# Reading a nanobody's interface with an ArsR-type domain

The target, an HTH arsR-type domain-containing protein from Spirochaetales: MEIDFAKGSLILKAIADPTRICIVHILSCDEMCVCDLQEYFKLTQPTLSHHLGQLKAVGVVTSRREGKWMYYSINRDVVKFLTGFLDSVFLPGSECLCRTLETFGTGKETSC

The starting nanobody (VHH): EVQLVESGGGLVQAGGSLRLSCVASGIDISDDLTAWYRQPPGNERDWVATIEGSDTADADSVKGRFTVSRDNAKNTLYLQMNSLEPEDTATYYCWDSEAEIWGQGTLVTVSS

Modelled complex:
């Protein structure tokens, strides 16, 4: 199984922020509009919307409109991808890239 | 002054291909996180694919069929869409993280 370092990296960069990782945690419990989510932070609504936009741009959250309000929720497919990605990176149950390259000694094998 | 302009939409038969372009002006998108979204008729805007630098990620619904790319010399984001299905019918928008702006959209219609 080949590790998708590019996709994993994009998702990790989007959540590697104390505010955004807290947003992800809160939205894992229940979907929320920006106004309700704002009660957990000392942030303006535009600043919170910026963070939500960053998360949405890599698929970590999704949104739906109900009336005039936009509700955000966790994208479970992306979360499942991310947990599998981390398992692959840290738990070499499949063939480790470095052992494969080292065994054949080609020196020209694909790098990250 | 800062704007994104999508183009390349049109009517295409199922199984066909289409390439969308998003030209940025007033802002340099070369290293920005930029993304494609789509809004099917009567539905919300859904994430499609993202690029930052050379790293890409895409939604499961388009995996293997759509490819996002960027030509930094032309300040242009592309979406190559292959094996199109009627479910891909939507208005396609580009988005830039730095400016937090959307284009006006380009309509793609896939007929059976």
């Amino acid at each position: 199984m080949e590790i998708d370092f590019a996709k994993g990296s994009l998702i990790l960069k989007a959540i590697a922020d104390p505010t955004r990782i807290c947003i992800v945690h809160i939205l894992s419990c229940d979907e929320m509009c920006v106004c309700d989510l704002q009660e957990y932070f000392k942030l303006t609504q535009p600043t919170l919307s910026h963070h939500l936009g960053q998360l949405k741009a890599v698929g970590v959250v999704t949104s739906r409109r109900e009336g005039k309000w936009m509700y955000y929720s966790i994208n479970r497919d992306v979360v499942k991808f991310l947990t599998g990605f981390l398992d692959s990176v840290f738990l070499p149950g499949s063939e480790c890239l470095c052992r494969t390259l080292e065994t054949f000694g080609t020196g020209k094998e694909t790098s990250c | 002054e800062v704007q994104l302009v999508e183009s390349g939409g049109g009517l295409v038969q199922a199984g066909g291909s289409l390439r969308l372009s998003c030209v940025a002006s007033g802002i340099d998108i070369s290293d920005d996180l930029t993304a494609w979204y789509r809004q099917p008729p009567g539905n919300e805007r859904d994430w499609v694919a993202t690029i930052e630098g050379s790293d890409t990620a895409d939604a499961d619904s388009v995996k293997g069929r759509f490819t996002v790319s960027r030509d930094n010399a032309k300040n242009t984001l592309y979406l190559q869409m292959n094996s199109l299905e009627p479910e891909d019918t939507a208005t396609y928008y580009c988005w830039d993280s730095e400016a937090e702006i959307w284009g006006q959209g380009t309509l793609v219609t896939v007929s059976s």

The site spans helical stretches of the target, including Ala6, Lys7, Leu10 and Lys13 and the region from Ser49 to Val58, along with Gly59 in a loop and a strand from Val61 to Arg64. Numbering is sequential along each chain rather than following an antibody scheme, and residues are the binder's unless assigned to the target. All structures here are modelled, so every effect on binding is a prediction, not a measurement.

## 1. Position 55

Q: Asp55 in CDR2 rests against target Ala6 and Leu10. What does asparagine in place of Asp55 do?

A: Predicted binding is essentially unchanged, and the starting design remains the running best. Asparagine keeps the same contacts, suggesting that the charge matters little here.

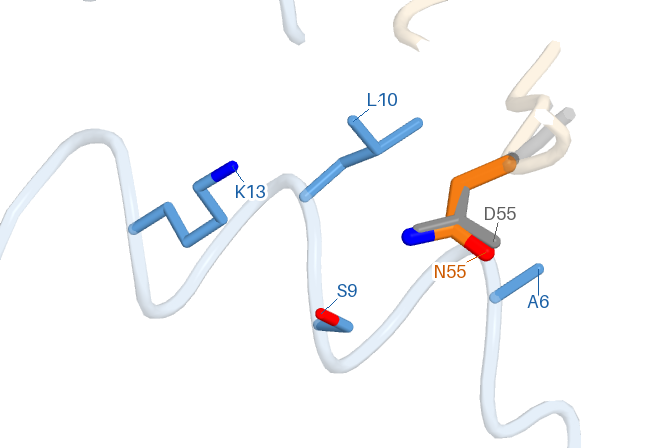
Asparagine in place of Asp55 near target Ala6, Ser9, Leu10 and Lys13, with the old side chain gray, the new one orange and target residues blue. The close-ups each come from a single predicted structure, whose polar contacts are dashed; the description keeps to bonds found in a majority of the models.

## 2. Position 100

Q: Glu100 in CDR3 lies against target His50 and hydrogen-bonds to it. What about aspartate in place of Glu100?

A: The replacement is predicted to weaken binding greatly. No reliable pose emerges. Aspartate keeps the charge but is one carbon shorter, and may not reach the histidine.

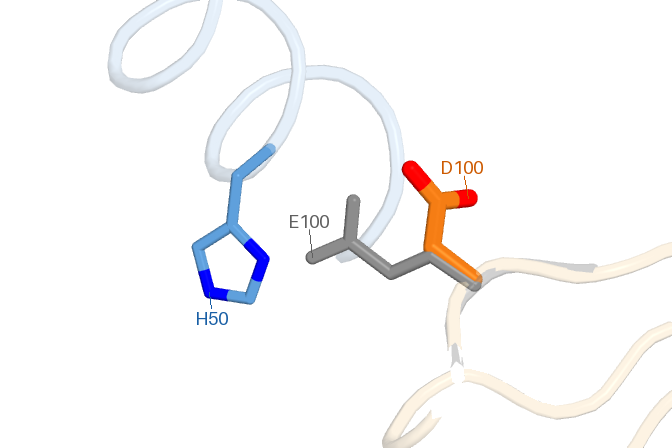
Aspartate in place of Glu100, overlaid on the earlier pose near target His50.

## 3. Position 57

Q: The binder's Ala57, in CDR2, sits against target Lys7. How does phenylalanine in place of Ala57 fare?

A: This design is a far poorer predicted binder. Its placement is uncertain, perhaps because a ring cannot fit where a methyl group meets the helix.

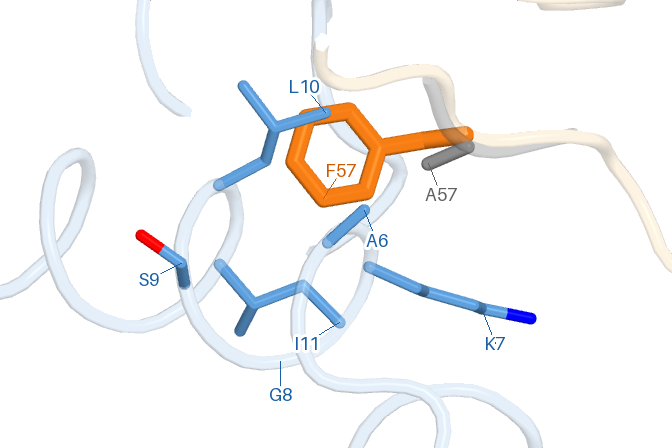
Phenylalanine in place of binder Ala57, overlaid on the earlier pose near target Ala6, Lys7 and Leu10.

## 4. Positions 52 and 100

Q: Glu52 in CDR2 touches target Leu10 and forms a salt bridge with target Lys13, while Glu100 bonds to target His50. What follows from arginine in place of Glu52 and tyrosine in place of Glu100?

A: The predicted effect is strongly negative. The model settles on no dependable arrangement. Both acidic partners disappear together, so neither replacement can be blamed alone.

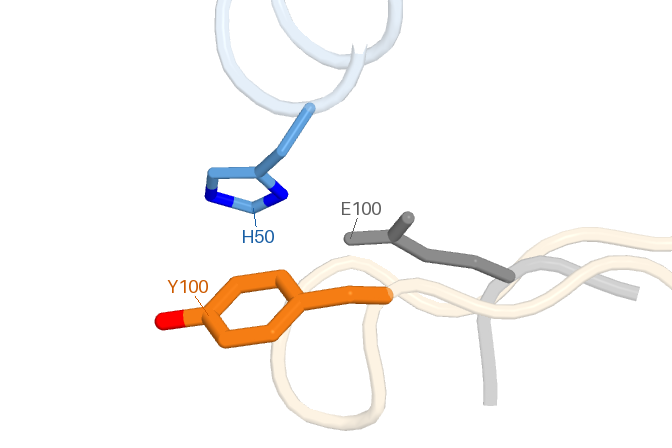
Tyrosine in place of Glu100, with target His50.

## 5. Positions 34, 54 and 55

Q: Thr34 and Ser54 have no lasting target contact, and Asp55 meets target Ala6 and Leu10. What about methionine in place of Thr34, glycine in place of Ser54 and leucine in place of Asp55?

A: The design is predicted to bind better and becomes the running best, carrying all three forward. Leu55 keeps the same neighbours, Met34 and Gly54 stay off the target, and Asp58 gains a backbone hydrogen bond with target Lys7. Leucine plausibly suits this nonpolar patch, though this design cannot separate the contributions.

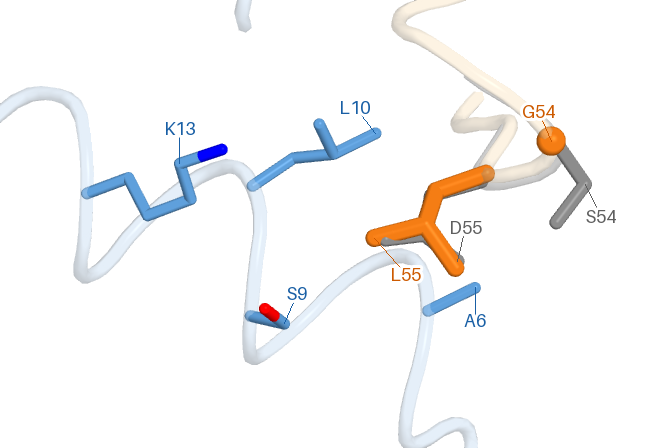
Leucine in place of Asp55 and glycine in place of Ser54, with target Ala6, Ser9, Leu10 and Lys13.

## 6. Positions 35 and 55

Q: Ala35 grazes target Ala57, and Leu55 covers target Ala6 and Leu10. What happens with aspartate in place of Ala35 and valine in place of Leu55?

A: The pair is predicted to diminish binding sharply. No trustworthy pose results. Aspartate may bury a charge, or valine may be too short for the patch.

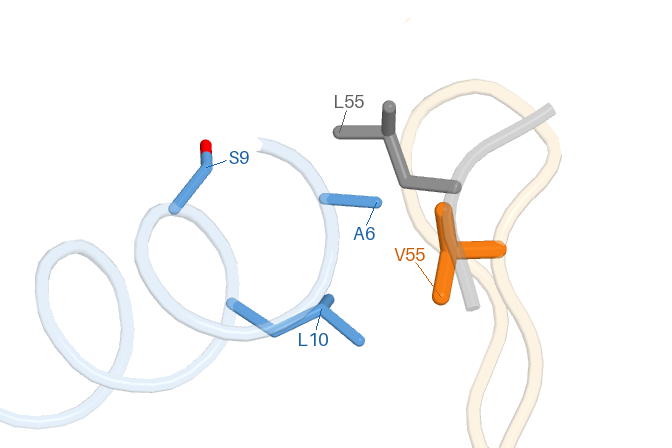
Valine in place of Leu55, with target Ala6, Ser9 and Leu10.

## 7. Positions 52, 56 and 95

Q: Glu52 pairs with target Lys13, Thr56 brushes target Ala6, Lys7 and Leu10, and Trp95 in CDR3 leans on target Ala57. What about glutamine in place of Glu52, phenylalanine in place of Thr56 and threonine in place of Trp95?

A: This design is predicted to bind worse. Gln52 and Phe56 only skim the target, and Thr95 holds no lasting contact. Tyr37 and Trp47 each lose an interaction with target Ala57, and Glu100 no longer packs against target His50. New contacts, Leu33 with target Ala57 and Ser97 with target Gln54, apparently do not compensate.

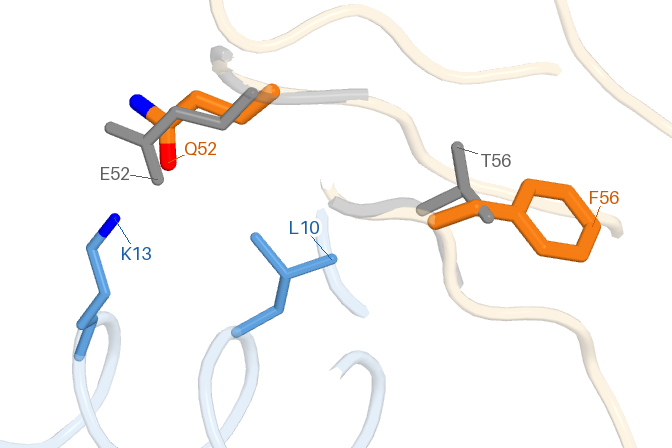
Phenylalanine in place of Thr56 and glutamine in place of Glu52, with target Leu10 and Lys13.

## 8. Positions 30, 52 and 54

Q: Ser30 and Gly54 make no steady contact, while Glu52 pairs with target Lys13. What comes of glutamate in place of Ser30, arginine in place of Glu52 and serine in place of Gly54?

A: The predicted effect is roughly neutral, and the running best stands. Arg52 only grazes target Leu10 and Gln54. Leu33 and Ala35 settle against target Ala57 as Tyr37 and Trp47 let go of it, and Glu44 forms a salt bridge with target Arg64. These gains may offset the lost pairing with target Lys13.

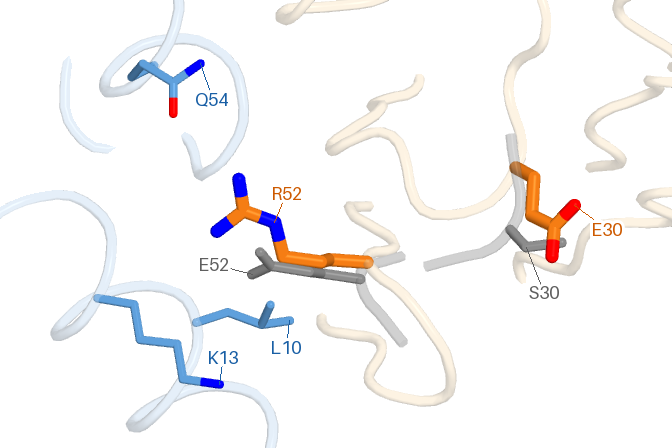
Arginine in place of Glu52 and glutamate in place of Ser30, with target Leu10, Lys13 and Gln54.

## 9. Positions 55, 57 and 58

Q: Leu55 meets target Ala6 and Leu10, while the binder's Ala57 and Asp58 engage target Lys7. What about glycine in place of Leu55, proline in place of Ala57 and isoleucine in place of Asp58?

A: A much poorer predicted binder results. Its pose is unresolved. Glycine removes a packing side chain and proline constrains the backbone, so CDR2 may no longer match the helix.

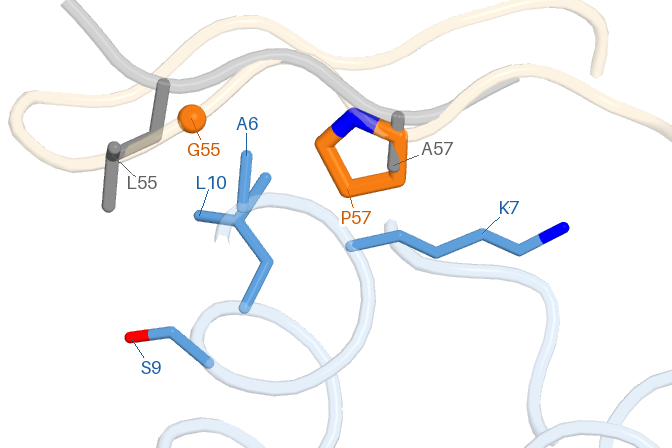
Glycine in place of Leu55 and proline in place of binder Ala57, overlaid on the earlier pose near target Ala6, Lys7 and Leu10.

## 10. Position 50

Q: Thr50 in CDR2 hydrogen-bonds to the backbone of target Ala57. What does isoleucine in place of Thr50 do?

A: It is predicted to weaken binding severely. No convincing complex appears, probably because isoleucine adds bulk and lacks the bonding hydroxyl.

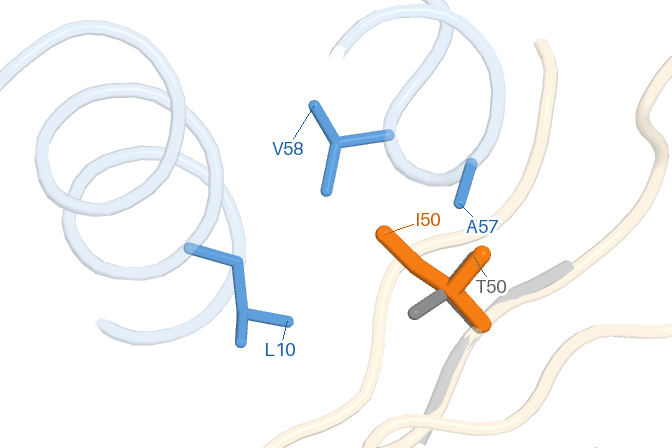
Isoleucine in place of Thr50, overlaid on the earlier pose near target Leu10, Ala57 and Val58.

## 11. Position 52

Q: Glu52 makes its salt bridge with target Lys13. How does leucine in place of Glu52 fare?

A: The design is predicted to bind far worse. It has no reliable pose. Since arginine was tolerated in design 8, the lost bridge may not be the whole explanation; a nonpolar group beside the lysine may also be unfavourable.

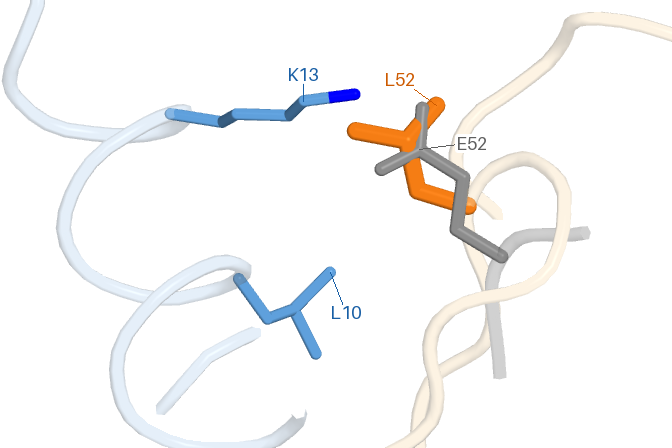
Leucine in place of Glu52, with target Leu10 and Lys13.

## 12. Position 100

Q: Glu100 still contacts and bonds to target His50. What does aspartate in place of Glu100 do in the present running best?

A: The predicted effect is heavily negative. Asp100 makes no lasting target contact, and the backbone bond between Asp58 and target Lys7 is lost too. This supports the inference that reach matters here.

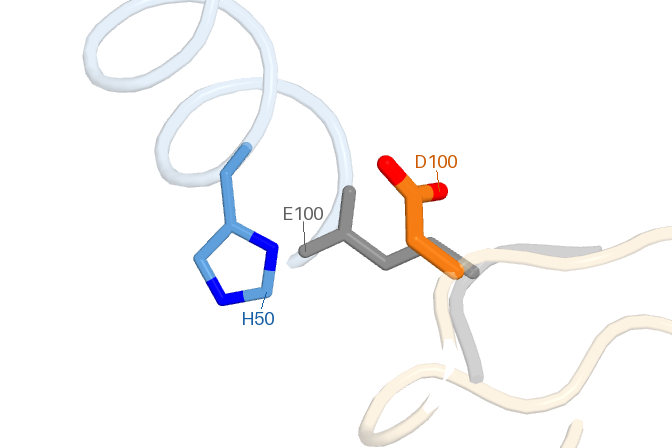
Aspartate in place of Glu100, with target His50.

## 13. Positions 50 and 98

Q: Thr50 bonds to the backbone of target Ala57, and Glu98 in CDR3 has no steady contact. What about serine in place of Thr50 and lysine in place of Glu98?

A: Together they are predicted to boost binding, and both enter the new running best. Ser50 keeps the hydrogen bond, Lys98 stays off the target, and Leu33 and Ala35 now pack against target Ala57. Losing a methyl may allow a closer fit, but the charge reversal could also contribute.

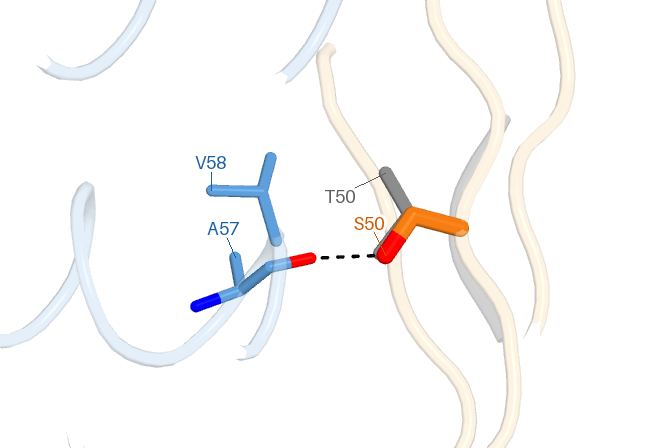
Serine in place of Thr50, with target Ala57 and Val58.

## 14. Position 50

Q: Ser50 now bonds to the backbone of target Ala57. What happens with tyrosine in place of Ser50?

A: The replacement is predicted to diminish binding drastically. The model cannot place the binder with confidence. Tyrosine has a hydroxyl, but on a ring that is probably too large for this space.

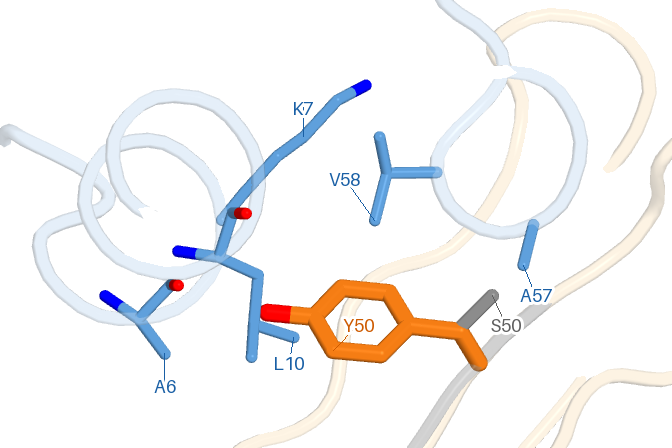
Tyrosine in place of Ser50, overlaid on the earlier pose near target Leu10, Ala57 and Val58.

## 15. Positions 57 and 100

Q: The binder's Ala57 touches target Lys7, and Glu100 bonds to target His50. What about aspartate in place of Ala57 and tryptophan in place of Glu100?

A: This is a far poorer predicted binder. No dependable pose is found. Both positions have already proved sensitive to single replacements, so either could be responsible.

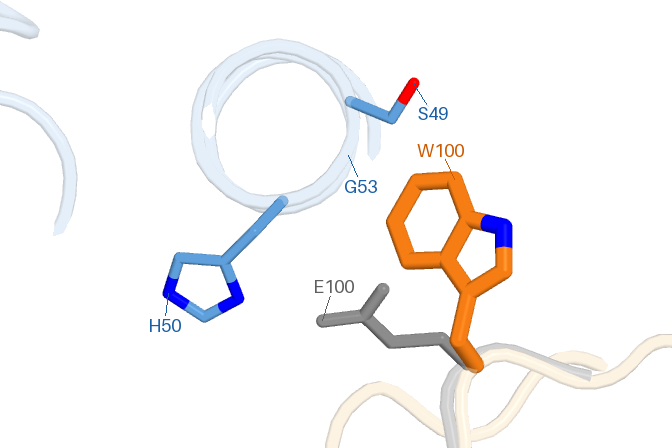
Tryptophan in place of Glu100, overlaid on the earlier pose near target Ser49, His50 and Gly53.

## 16. Position 55

Q: Leu55 lies on target Ala6 and Leu10. What does aspartate in place of Leu55, the starting residue, do here?

A: The design is predicted to bind much worse. Asp55 touches the same residues and Glu52 gains contact with target Leu10, but Trp47 stops packing against target Ala57. This isolates leucine's value, which likely comes from covering a nonpolar patch with a nonpolar side chain.

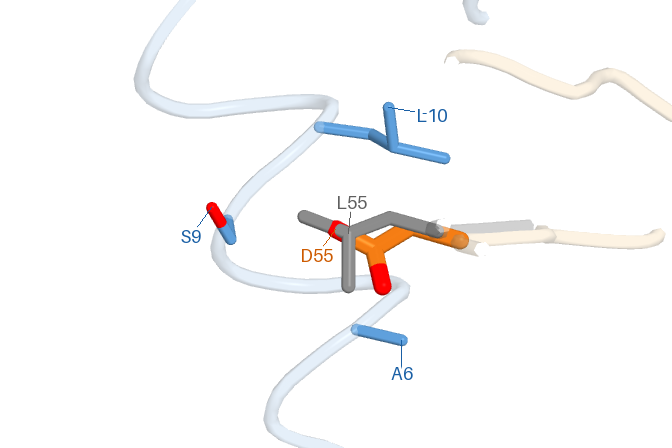
Aspartate in place of Leu55, with target Ala6, Ser9 and Leu10.

## 17. Position 58

Q: Asp58 makes a backbone hydrogen bond with target Lys7. What about asparagine in place of Asp58?

A: Predicted binding hardly moves, and Asp58 stays in the running best. The bond persists, as one would expect if it does not depend on the side chain's charge.

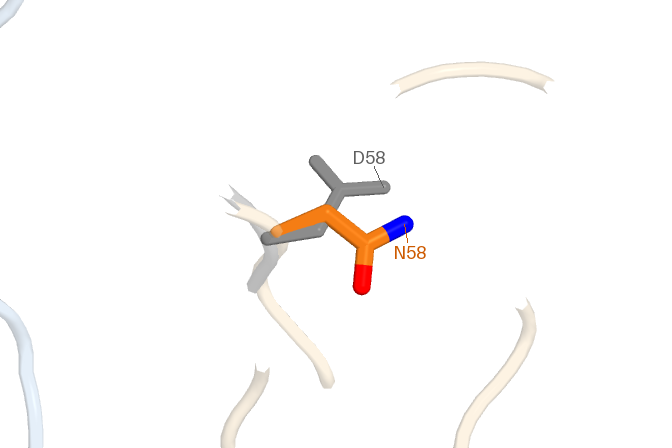
Asparagine in place of Asp58, with no target residue near enough to draw.

## 18. Position 33

Q: Leu33 in CDR1 presses against target Ala57. What does alanine in place of Leu33 do?

A: It is predicted to strengthen binding, and this design becomes the running best. Ala33 only grazes target Ala57. Tyr37 trades its bond to that residue's backbone for one to the backbone of target Val61, while Trp47 leaves target Ala57 and gains target Lys7 and Val78. The smaller side chain may let the framework settle more favourably.

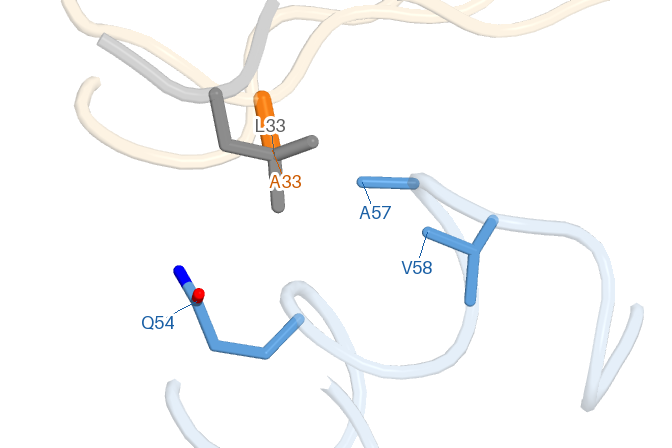
Alanine in place of Leu33, with target Gln54, Ala57 and Val58.

## What this target wants from a binder

The overall best is design 18: EVQLVESGGGLVQAGGSLRLSCVASGIDISDDAMAWYRQPPGNERDWVASIEGGLTADADSVKGRFTVSRDNAKNTLYLQMNSLEPEDTATYYCWDSKAEIWGQGTLVTVSS

It carries Ala33, Met34, Ser50, Gly54, Leu55 and Lys98. It is predicted to bind far better than the start, with a confidently modelled interface.

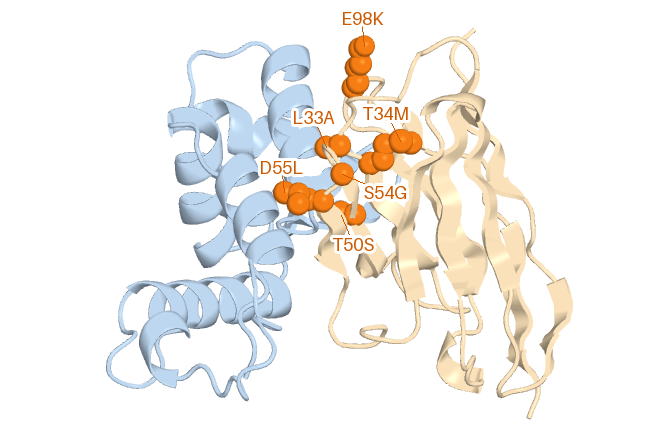
The final complex, with the target pale blue, the binder pale orange and side chains that differ from the start as orange spheres.

Along the target's first helix, the predictions favor leucine at binder position 55 over target Ala6 and Leu10, and a small alanine at 57 against target Lys7. Glu52 pairs with target Lys13, although arginine is tolerated alongside other replacements. Position 58 accepts aspartate or asparagine.

Around target Ala57, they favor small side chains: alanine at 33 and a compact hydroxyl at 50, with Ala35 retained. At target His50, they favor the full length of Glu100.

Aromatic residues supply much of the remaining packing. Trp47 meets target Lys7, Val58, Gly59 and Val78, while Tyr37, Trp95 and Trp102 gather around target Lys56. Asp60 adds a salt bridge with target Lys7. None of these is tested alone.

The predictions argue against bulk at binder positions 50 and 57, leucine at 52, aspartate at 55 and a shorter acid at 100.